A nanobody against an N-acetylmuramoyl-L-alanine amidase from Syntrophales

The surface that this nanobody covered was built largely from glycine-rich loops, with neighbouring strands contributing aromatic and aliphatic side chains. It belonged to an N-acetylmuramoyl-L-alanine amidase from Syntrophales, a type of enzyme that cleaves bacterial cell wall.

Target sequence: MFPSWQKCTVVFFWVLTLCFAGTAGYAQTARHVVVIDAAHGGDDAGVLGVDGAAEKDVTLAVALALQKELSTGGGLEVLLTRNTDRTLSLEERKKFIQKASPALVLSLHANAGFGKIATGFELYYPGFAKARAANKAAPAAGTPDNRHLNDTVKLARLVQKNLDSLFPRQGRGLREAGIPLAEGLAAPVLVMEMGFLTNADGKKKLTSGKTQAEIAAALAKSIRGFF

Starting nanobody: QVQLQESGGGLVQAGGSLRLSCAASGSISSLDQMGWYRQAPGKQREFVAISNSEGTIYAGSVKGRFTISRDNAKNTVYLQMNSLEPEDTAVYYCNVYKRFTVYWGQGTQVTVSA

In silico complex, binder last:
């Protein structure tokens, strides 16, 4: 006849084991990784606009605001190529993105335009022929460029929609261009020119913390809508 | 894809003048921002002058003494430096902002003796 205390001891061990297994089973699932590239920085000021307003400062401010917007709601890991005013080469940015293996890359820029009249935002996706030429060193891996292009265009349409709501009649379209950042990367890359620093109204908007936050909110909505 | 070559640096006495040139290879639009930056020993590289679609912009320390100009037919930007002071001693770099990236020259030394 076995003592009843031995049966109780075995039950307690099994219950404790299940409790630990239950807590381990609540571990976070993998998140989607998004990289925000704040163009220029440090001794690379970028375009200088009205009153010497620097592209590097606008791109950083919007990138930080966007990371903050995306930090709520979960499901995303948001990485910045820089989160301070520091110098970064093109190759340093590419290495960072390659290590992160992101689902999306959004590169933020601000433009210089014709005289005082050029206004609005522009979206750019990598040129298919040029991006293919840069990737020709590995043709046996297939061509993931079509999948990345489809993802870039999907993001671009969401950005265009949400920015058109924010800035009616200010969209200058989605365009193909050579994008050095995208060359040799296995990730979708969208470039946004947020506006023109050489236009007085554009400079005022892009250097305004309020407008920077509004742009960031529209971009965050677009990125969340992508997933 | 764009290469920049500075020239015209050298030693000059205070109060003197010097003209820097920067020739760009490759395709450069008249809308591309070109400019001059400088780096004194132990300091960060700093803005000197730029030419873009709005015109020219100068750092406060050089305004009235330095003049940037361009020859778009030659893809060349110039910096005329007048009334030079010892504080202008630096390596001078030119750059060009192409869409989505920047290209830098190798630099040319300017030394202003008292």
């Amino acid at each position: 006849m076995f003592p009843s205390w031995q049966k109780c001891t075995v039950v307690f061990f099994w219950v404790l084991t299940l409790c630990f297994a239950g807590t381990a089973g609540y571990a976070q699932t993998a998140r989607h990784v998004v990289v925000i590239d704040a163009a220029h920085g440090g001794d690379d000021a970028g375009v200088l606009g009205v009153d010497g307003a620097a592209e590097k400062d606008v791109t950083l401010a919007v990138a930080l605001a966007l990371q903050k917007e995306l930090s709520t709601g979960g499901g995303l890991e948001v990485l910045l190529t820089r989160n301070t005013d520091r110098t970064l080469s093109l190759e340093e940015r590419k290495k960072f993105i390659q290590k992160a293996s992101p689902a999306l890359v959004l590169s933020l820029h601000a433009n210089a335009g014709f005289g005082k009249i050029a206004t609005g935002f522009e979206l750019y996706y990598p040129g298919f022929a040029k991006a293919r030429a840069a990737n020709k060193a590995a043709p046996a891996a297939g061509t993931p460029d079509n999948r990345h292009l489809n993802d870039t265009v999907k993001l671009a349409r969401l950005v265009q929609k949400n920015l058109d709501s924010l800035f009616p009649r200010q969209g200058r379209g989605l365009r193909e261009a050579g994008i050095p950042l995208a060359e040799g990367l296995a990730a979708p890359v969208l470039v946004m020119e947020m506006g023109f620093l050489t236009n007085a109204d554009g400079k005022k908007k892009l250097t305004s913390g309020k407008t920077q936050a509004e742009i960031a909110a529209a971009l965050a909505k677009s990125i969340r809508g992508f997933f | 894809q764009v290469q920049l070559q500075e020239s015209g640096g050298g030693l000059v006495q205070a109060g003197g003048s010097l003209r820097l040139s920067c020739a760009a290879s490759g395709s450069i639009s008249s809308l591309d921002q070109m400019g001059w930056y400088r780096q004194a020993p132990g300091k960060q590289r700093e803005f000197v002058a730029i030419s873009n679609s709005e015109g020219t912009i100068y750092a406060g320390s050089v305004k009235g003494r330095f003049t940037i100009s361009r020859d778009n037919a030659k893809n060349t930007v110039y910096l005329q430096m007048n009334s030079l002071e010892p504080e202008d001693t630096a390596v001078y770099y030119c750059n060009v902002y192409k869409r989505f990236t920047v290209y830098w020259g190798q630099g040319t030394q300017v030394t202003v003796s008292a």

All structures and binding outcomes here came from computation, and none was measured. Residues are numbered sequentially along each chain, without an antibody numbering scheme.

In the starting model, the binder's CDR3 placed F100 among target H109, Y124, I179, V191 and E193, while its Y97 hydrogen-bonded to target D44 and the G46 backbone. CDR1 and CDR2 lay along the target stretches G46 to L48 and G113 to K116. Each mutant was compared with the parent sequence, meaning the best design up to that point. Replacements always refer to the binder.

The first mutant, N52Y+F100R, was predicted to bind far more weakly. In the parent, N52 had hydrogen-bonded to the backbone of target L48, and F100 had occupied a largely hydrophobic pocket. The mutant gave no reliable pose, so its contacts could not be read. Burying a charge in place of a phenyl ring was plausibly costly, but the bulky tyrosine could also have been responsible.

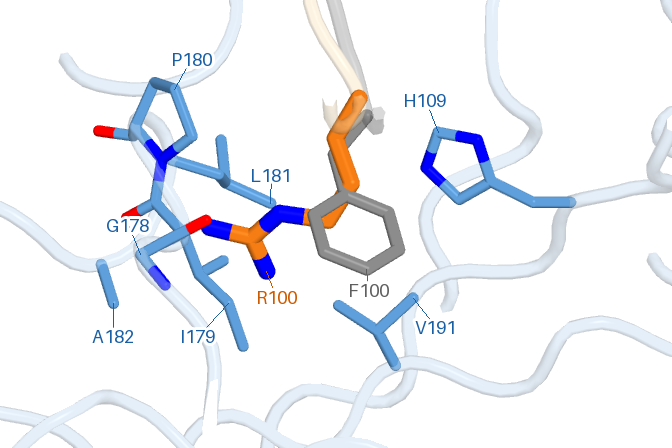
F100R near target H109, I179 and V191, with the mutant laid onto the parent's pose, the old side chain gray, the new one orange and target residues blue. Only one of the repeated predictions is pictured each time, with dashes for its possible hydrogen bonds; the text follows the consensus of the predictions, so the two can differ.

With D32S+I57M, computed binding went up. Position 32 in CDR1 had no consistent target contact before or after. In CDR2, methionine kept isoleucine's contact with target L48 and also reached G52, while binder R99 picked up target P180. A longer, flexible side chain may have fitted this surface better, although the two replacements were not separated. This mutant became the parent sequence.

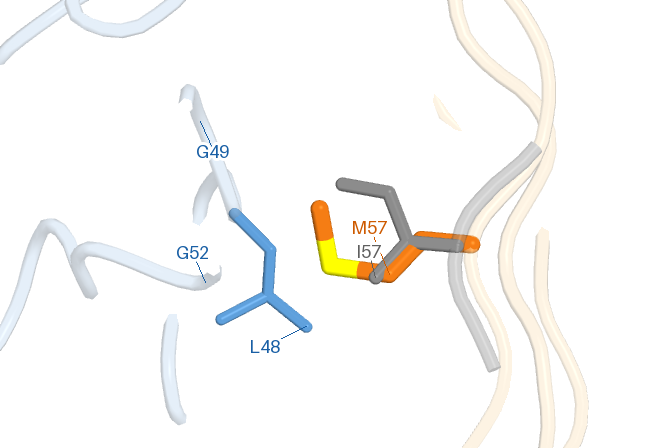
I57M beside target L48, G49 and G52.

I50F+S53H was predicted to be very damaging. Phenylalanine still touched target L48, as isoleucine had, but binder M57 lost that contact. Histidine leaned against target F114 and gave up serine's hydrogen bond to the G113 backbone, and binder E54 let go of target K116. The two rings may have crowded CDR2.

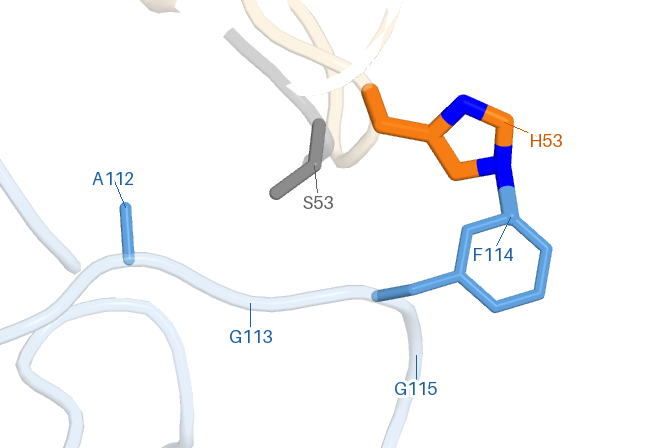
S53H next to target A112 through G115.

The single replacement R99E sharply reduced predicted binding. Glutamate retained the contact with target P180 and added G178, yet binder L31 lost target F114 and binder E54 lost K116. Reversing the charge near a pocket containing target E193 may have been unfavorable, though the local contacts did not establish that.

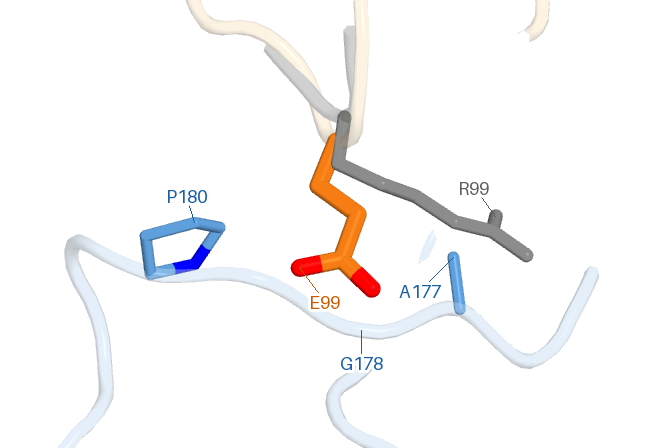
R99E near target A177, G178 and P180.

For R99I+F100L, computed binding fell steeply, and the nanobody adopted a different pose. Isoleucine met target Y124 instead of P180. Leucine still reached target H109, V191 and E193, but missed Y124, A177 and I179, which the phenyl ring had touched. Poorer filling of the pocket and loss of the positive charge were both possible causes.

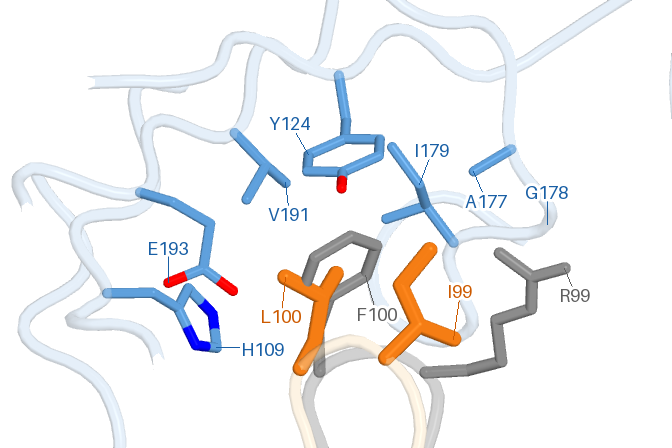
R99I+F100L among target H109, Y124, I179, V191 and E193.

S53N+V102I was predicted to bind more weakly. Asparagine preserved the hydrogen bond to target G113 and spread along G113 to G115, while isoleucine touched target D44 just as valine had. Despite gains elsewhere, binder L31 lost target F114 and binder E54 lost its bond to the K116 backbone. The larger residue at 53 may have displaced its neighbours.

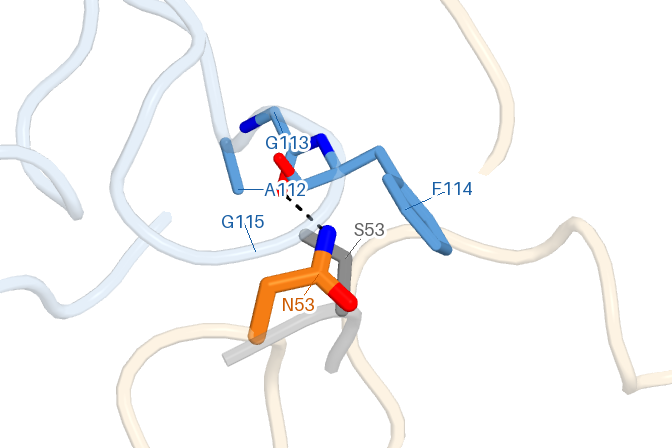
S53N alongside target A112 through G115.

Next came E54G, and predicted binding was improved. Glutamate had hydrogen-bonded to the backbone of target G115 and K116 and rested against T198, whereas glycine only grazed T198. Binder N52 gained target A112, and binder R99 lost P180. The contacts alone did not explain the improvement; perhaps glycine relaxed the CDR2 turn, or spared it the cost of partly burying a charge. E54G was carried into the parent sequence.

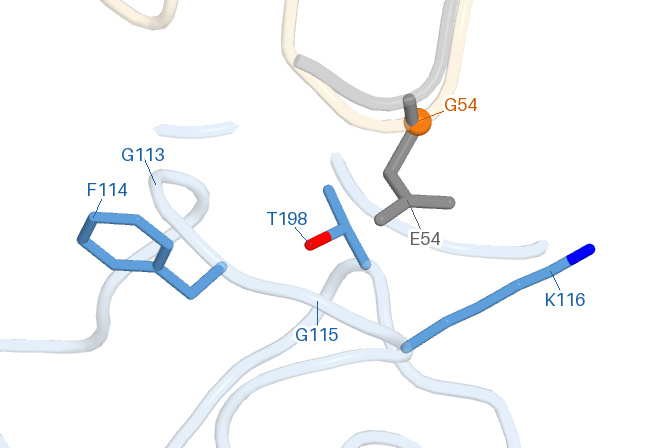
E54G near target G115, K116 and T198.

Computed binding went down with N52R+S53Y. Arginine kept the hydrogen bond to the target L48 backbone but lost asparagine's contact with A112. Tyrosine settled against target F114, where serine had only skimmed the loop. That aromatic contact was evidently insufficient, possibly because both side chains were too large for the space.

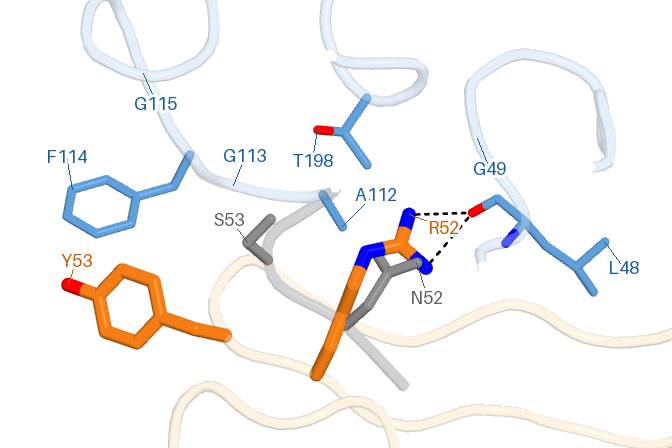
N52R+S53Y between target L48 and the loop from A112 to G115.

L31H+S53G was predicted to be advantageous. Histidine in CDR1 kept leucine's contact with target F114 and extended it to G113. Glycine at 53 formed a main-chain hydrogen bond with target G115, and binder R99 regained P180. Removing the side chain probably let the two backbones approach, though histidine may also have contributed. Both replacements entered the parent sequence.

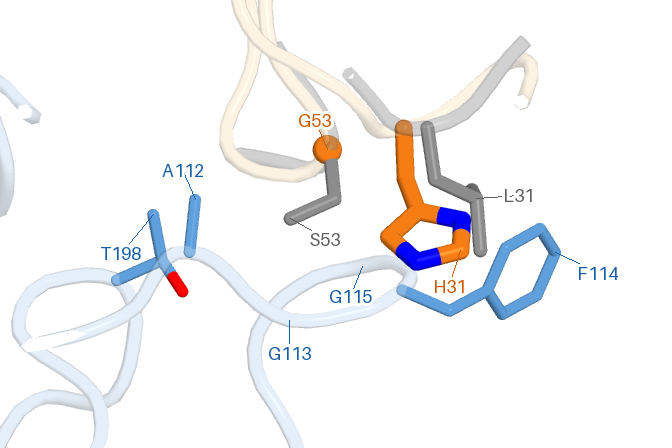
L31H+S53G beside target G113, F114 and G115.

Y97T+F100H was predicted to bind much more weakly. Threonine touched only target G46, losing tyrosine's hydrogen bonds and its contacts with H40 and D44. Histidine retained only target Y124 from the pocket. Binder R99 left P180 and formed a salt bridge with target E122 and hydrogen bonds with H109 and Y124, but these apparently could not make up for the two original rings.

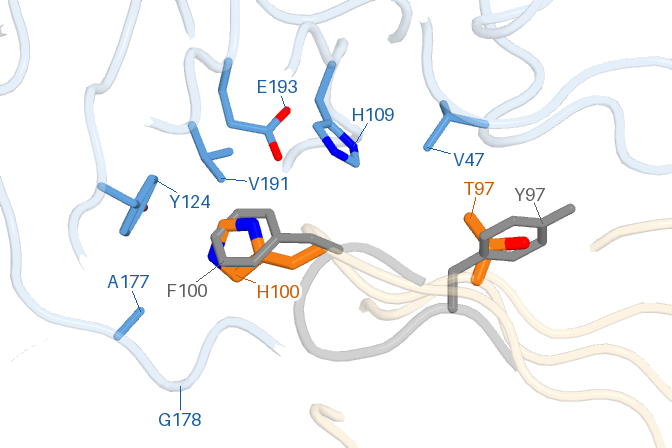
Y97T+F100H near target V47, H109, Y124 and V191.

G53L on its own reduced predicted binding. Leucine lay against target G113 and F114, but the main-chain bond to G115 disappeared, and binder H31 lost both of its partners. This isolated replacement supported the idea that bulk at 53 competed with CDR1 and held the target loop away.

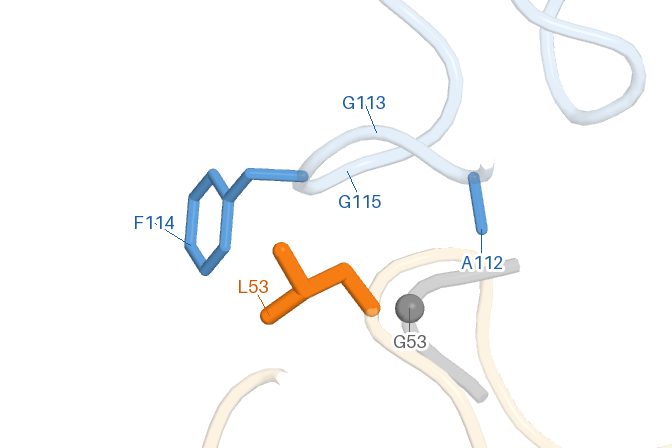
G53L next to target A112 through G115.

With N52V+R99M, computed binding dropped a long way. Valine, with no polar side chain to bond to the target L48 backbone, touched F114 instead. Methionine lost target P180 and only brushed Y124 and A177. Binder H31 also lost its contacts, and binder Q33 its bond to target G46. Either the missing amide or the missing charge could have unsettled the interface.

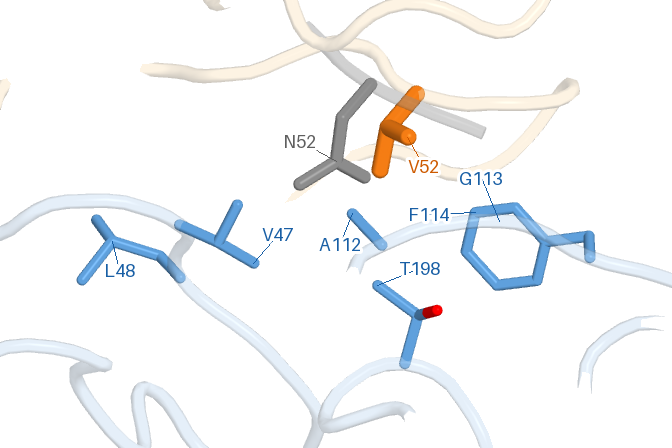
N52V near target L48, A112 and F114.

R99K left predicted binding essentially unchanged, and the parent sequence was retained. Lysine rested against target P180 as arginine had. Set beside the glutamate, isoleucine and methionine mutants, this suggested that a long, positively charged side chain mattered more than arginine's particular shape.

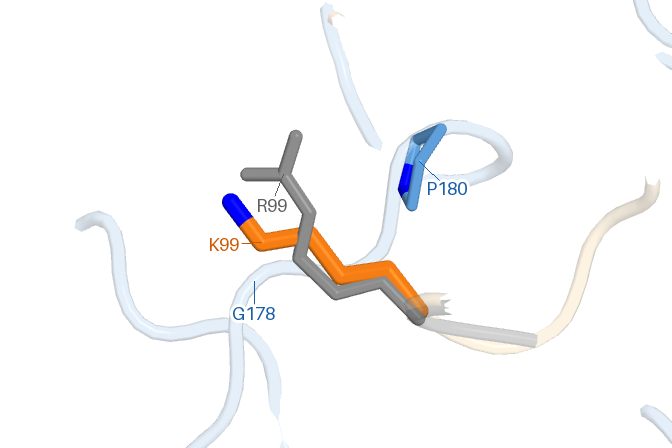
R99K beside target G178 and P180.

G54L+M57F was predicted to be severely damaging. Leucine reached target G49, V50, K116 and T198, far more than glycine had, while phenylalanine made only glancing contact where methionine had nestled against target L48 and G52. Binder G53 lost its bond to target G115, and binder N52 lost A112. The added bulk may have levered CDR2 out of place.

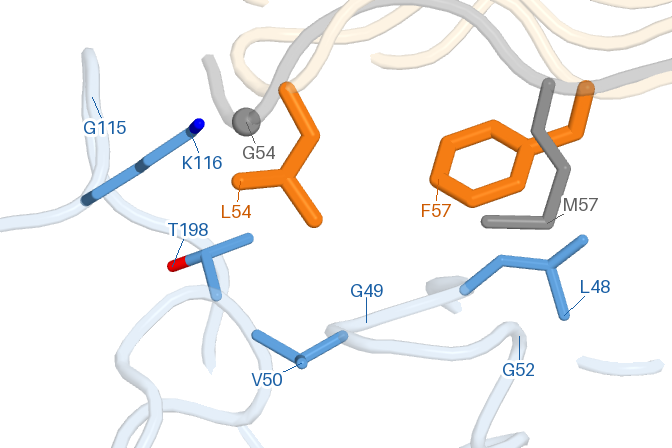
G54L+M57F near target L48, G49, V50, G52, K116 and T198.

The best design overall therefore carried L31H+D32S+S53G+E54G+I57M. It was predicted to bind far more tightly than the starting nanobody, with a confidently modelled interface.

Final nanobody: QVQLQESGGGLVQAGGSLRLSCAASGSISSHSQMGWYRQAPGKQREFVAISNGGGTMYAGSVKGRFTISRDNAKNTVYLQMNSLEPEDTAVYYCNVYKRFTVYWGQGTQVTVSA

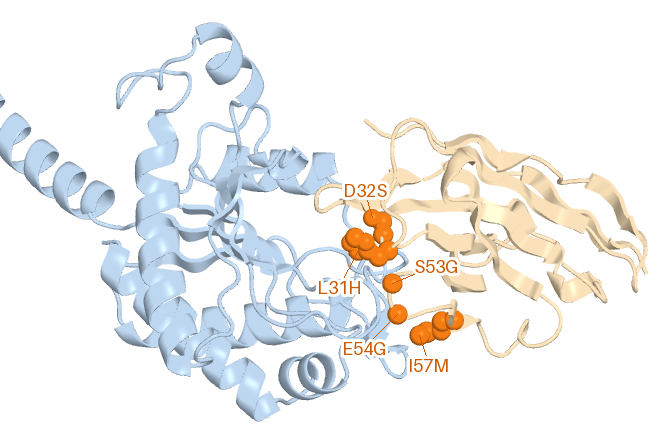
The final complex, with the target pale blue, the binder pale orange and side chains that differ from the start as orange spheres.

Taken together, the predictions favored keeping the binder's aromatic CDR3 residues: F100 in the pocket around target H109, Y124 and V191, and Y97 hydrogen-bonding to target D44 and G46. These were only ever replaced in pairs of changes, so their individual weight remained an inference. Position 99 suited arginine or lysine. Binder Q33 and N52 supplied polar side chains for the target backbone around L48, whose side chain was covered by binder F47, I50 and M57. Binder H31 met target G113 and F114, and framework R45 formed a salt bridge with target D43, though Q33, R45 and F47 were never varied.

Opposite the target loop from G113 to K116, the predictions favored glycine at binder positions 53 and 54, apparently allowing a close main-chain approach. They argued against bulky side chains in CDR2, an acidic residue at 99, and smaller or more polar substitutes for the CDR3 rings, even when such changes brought new contacts.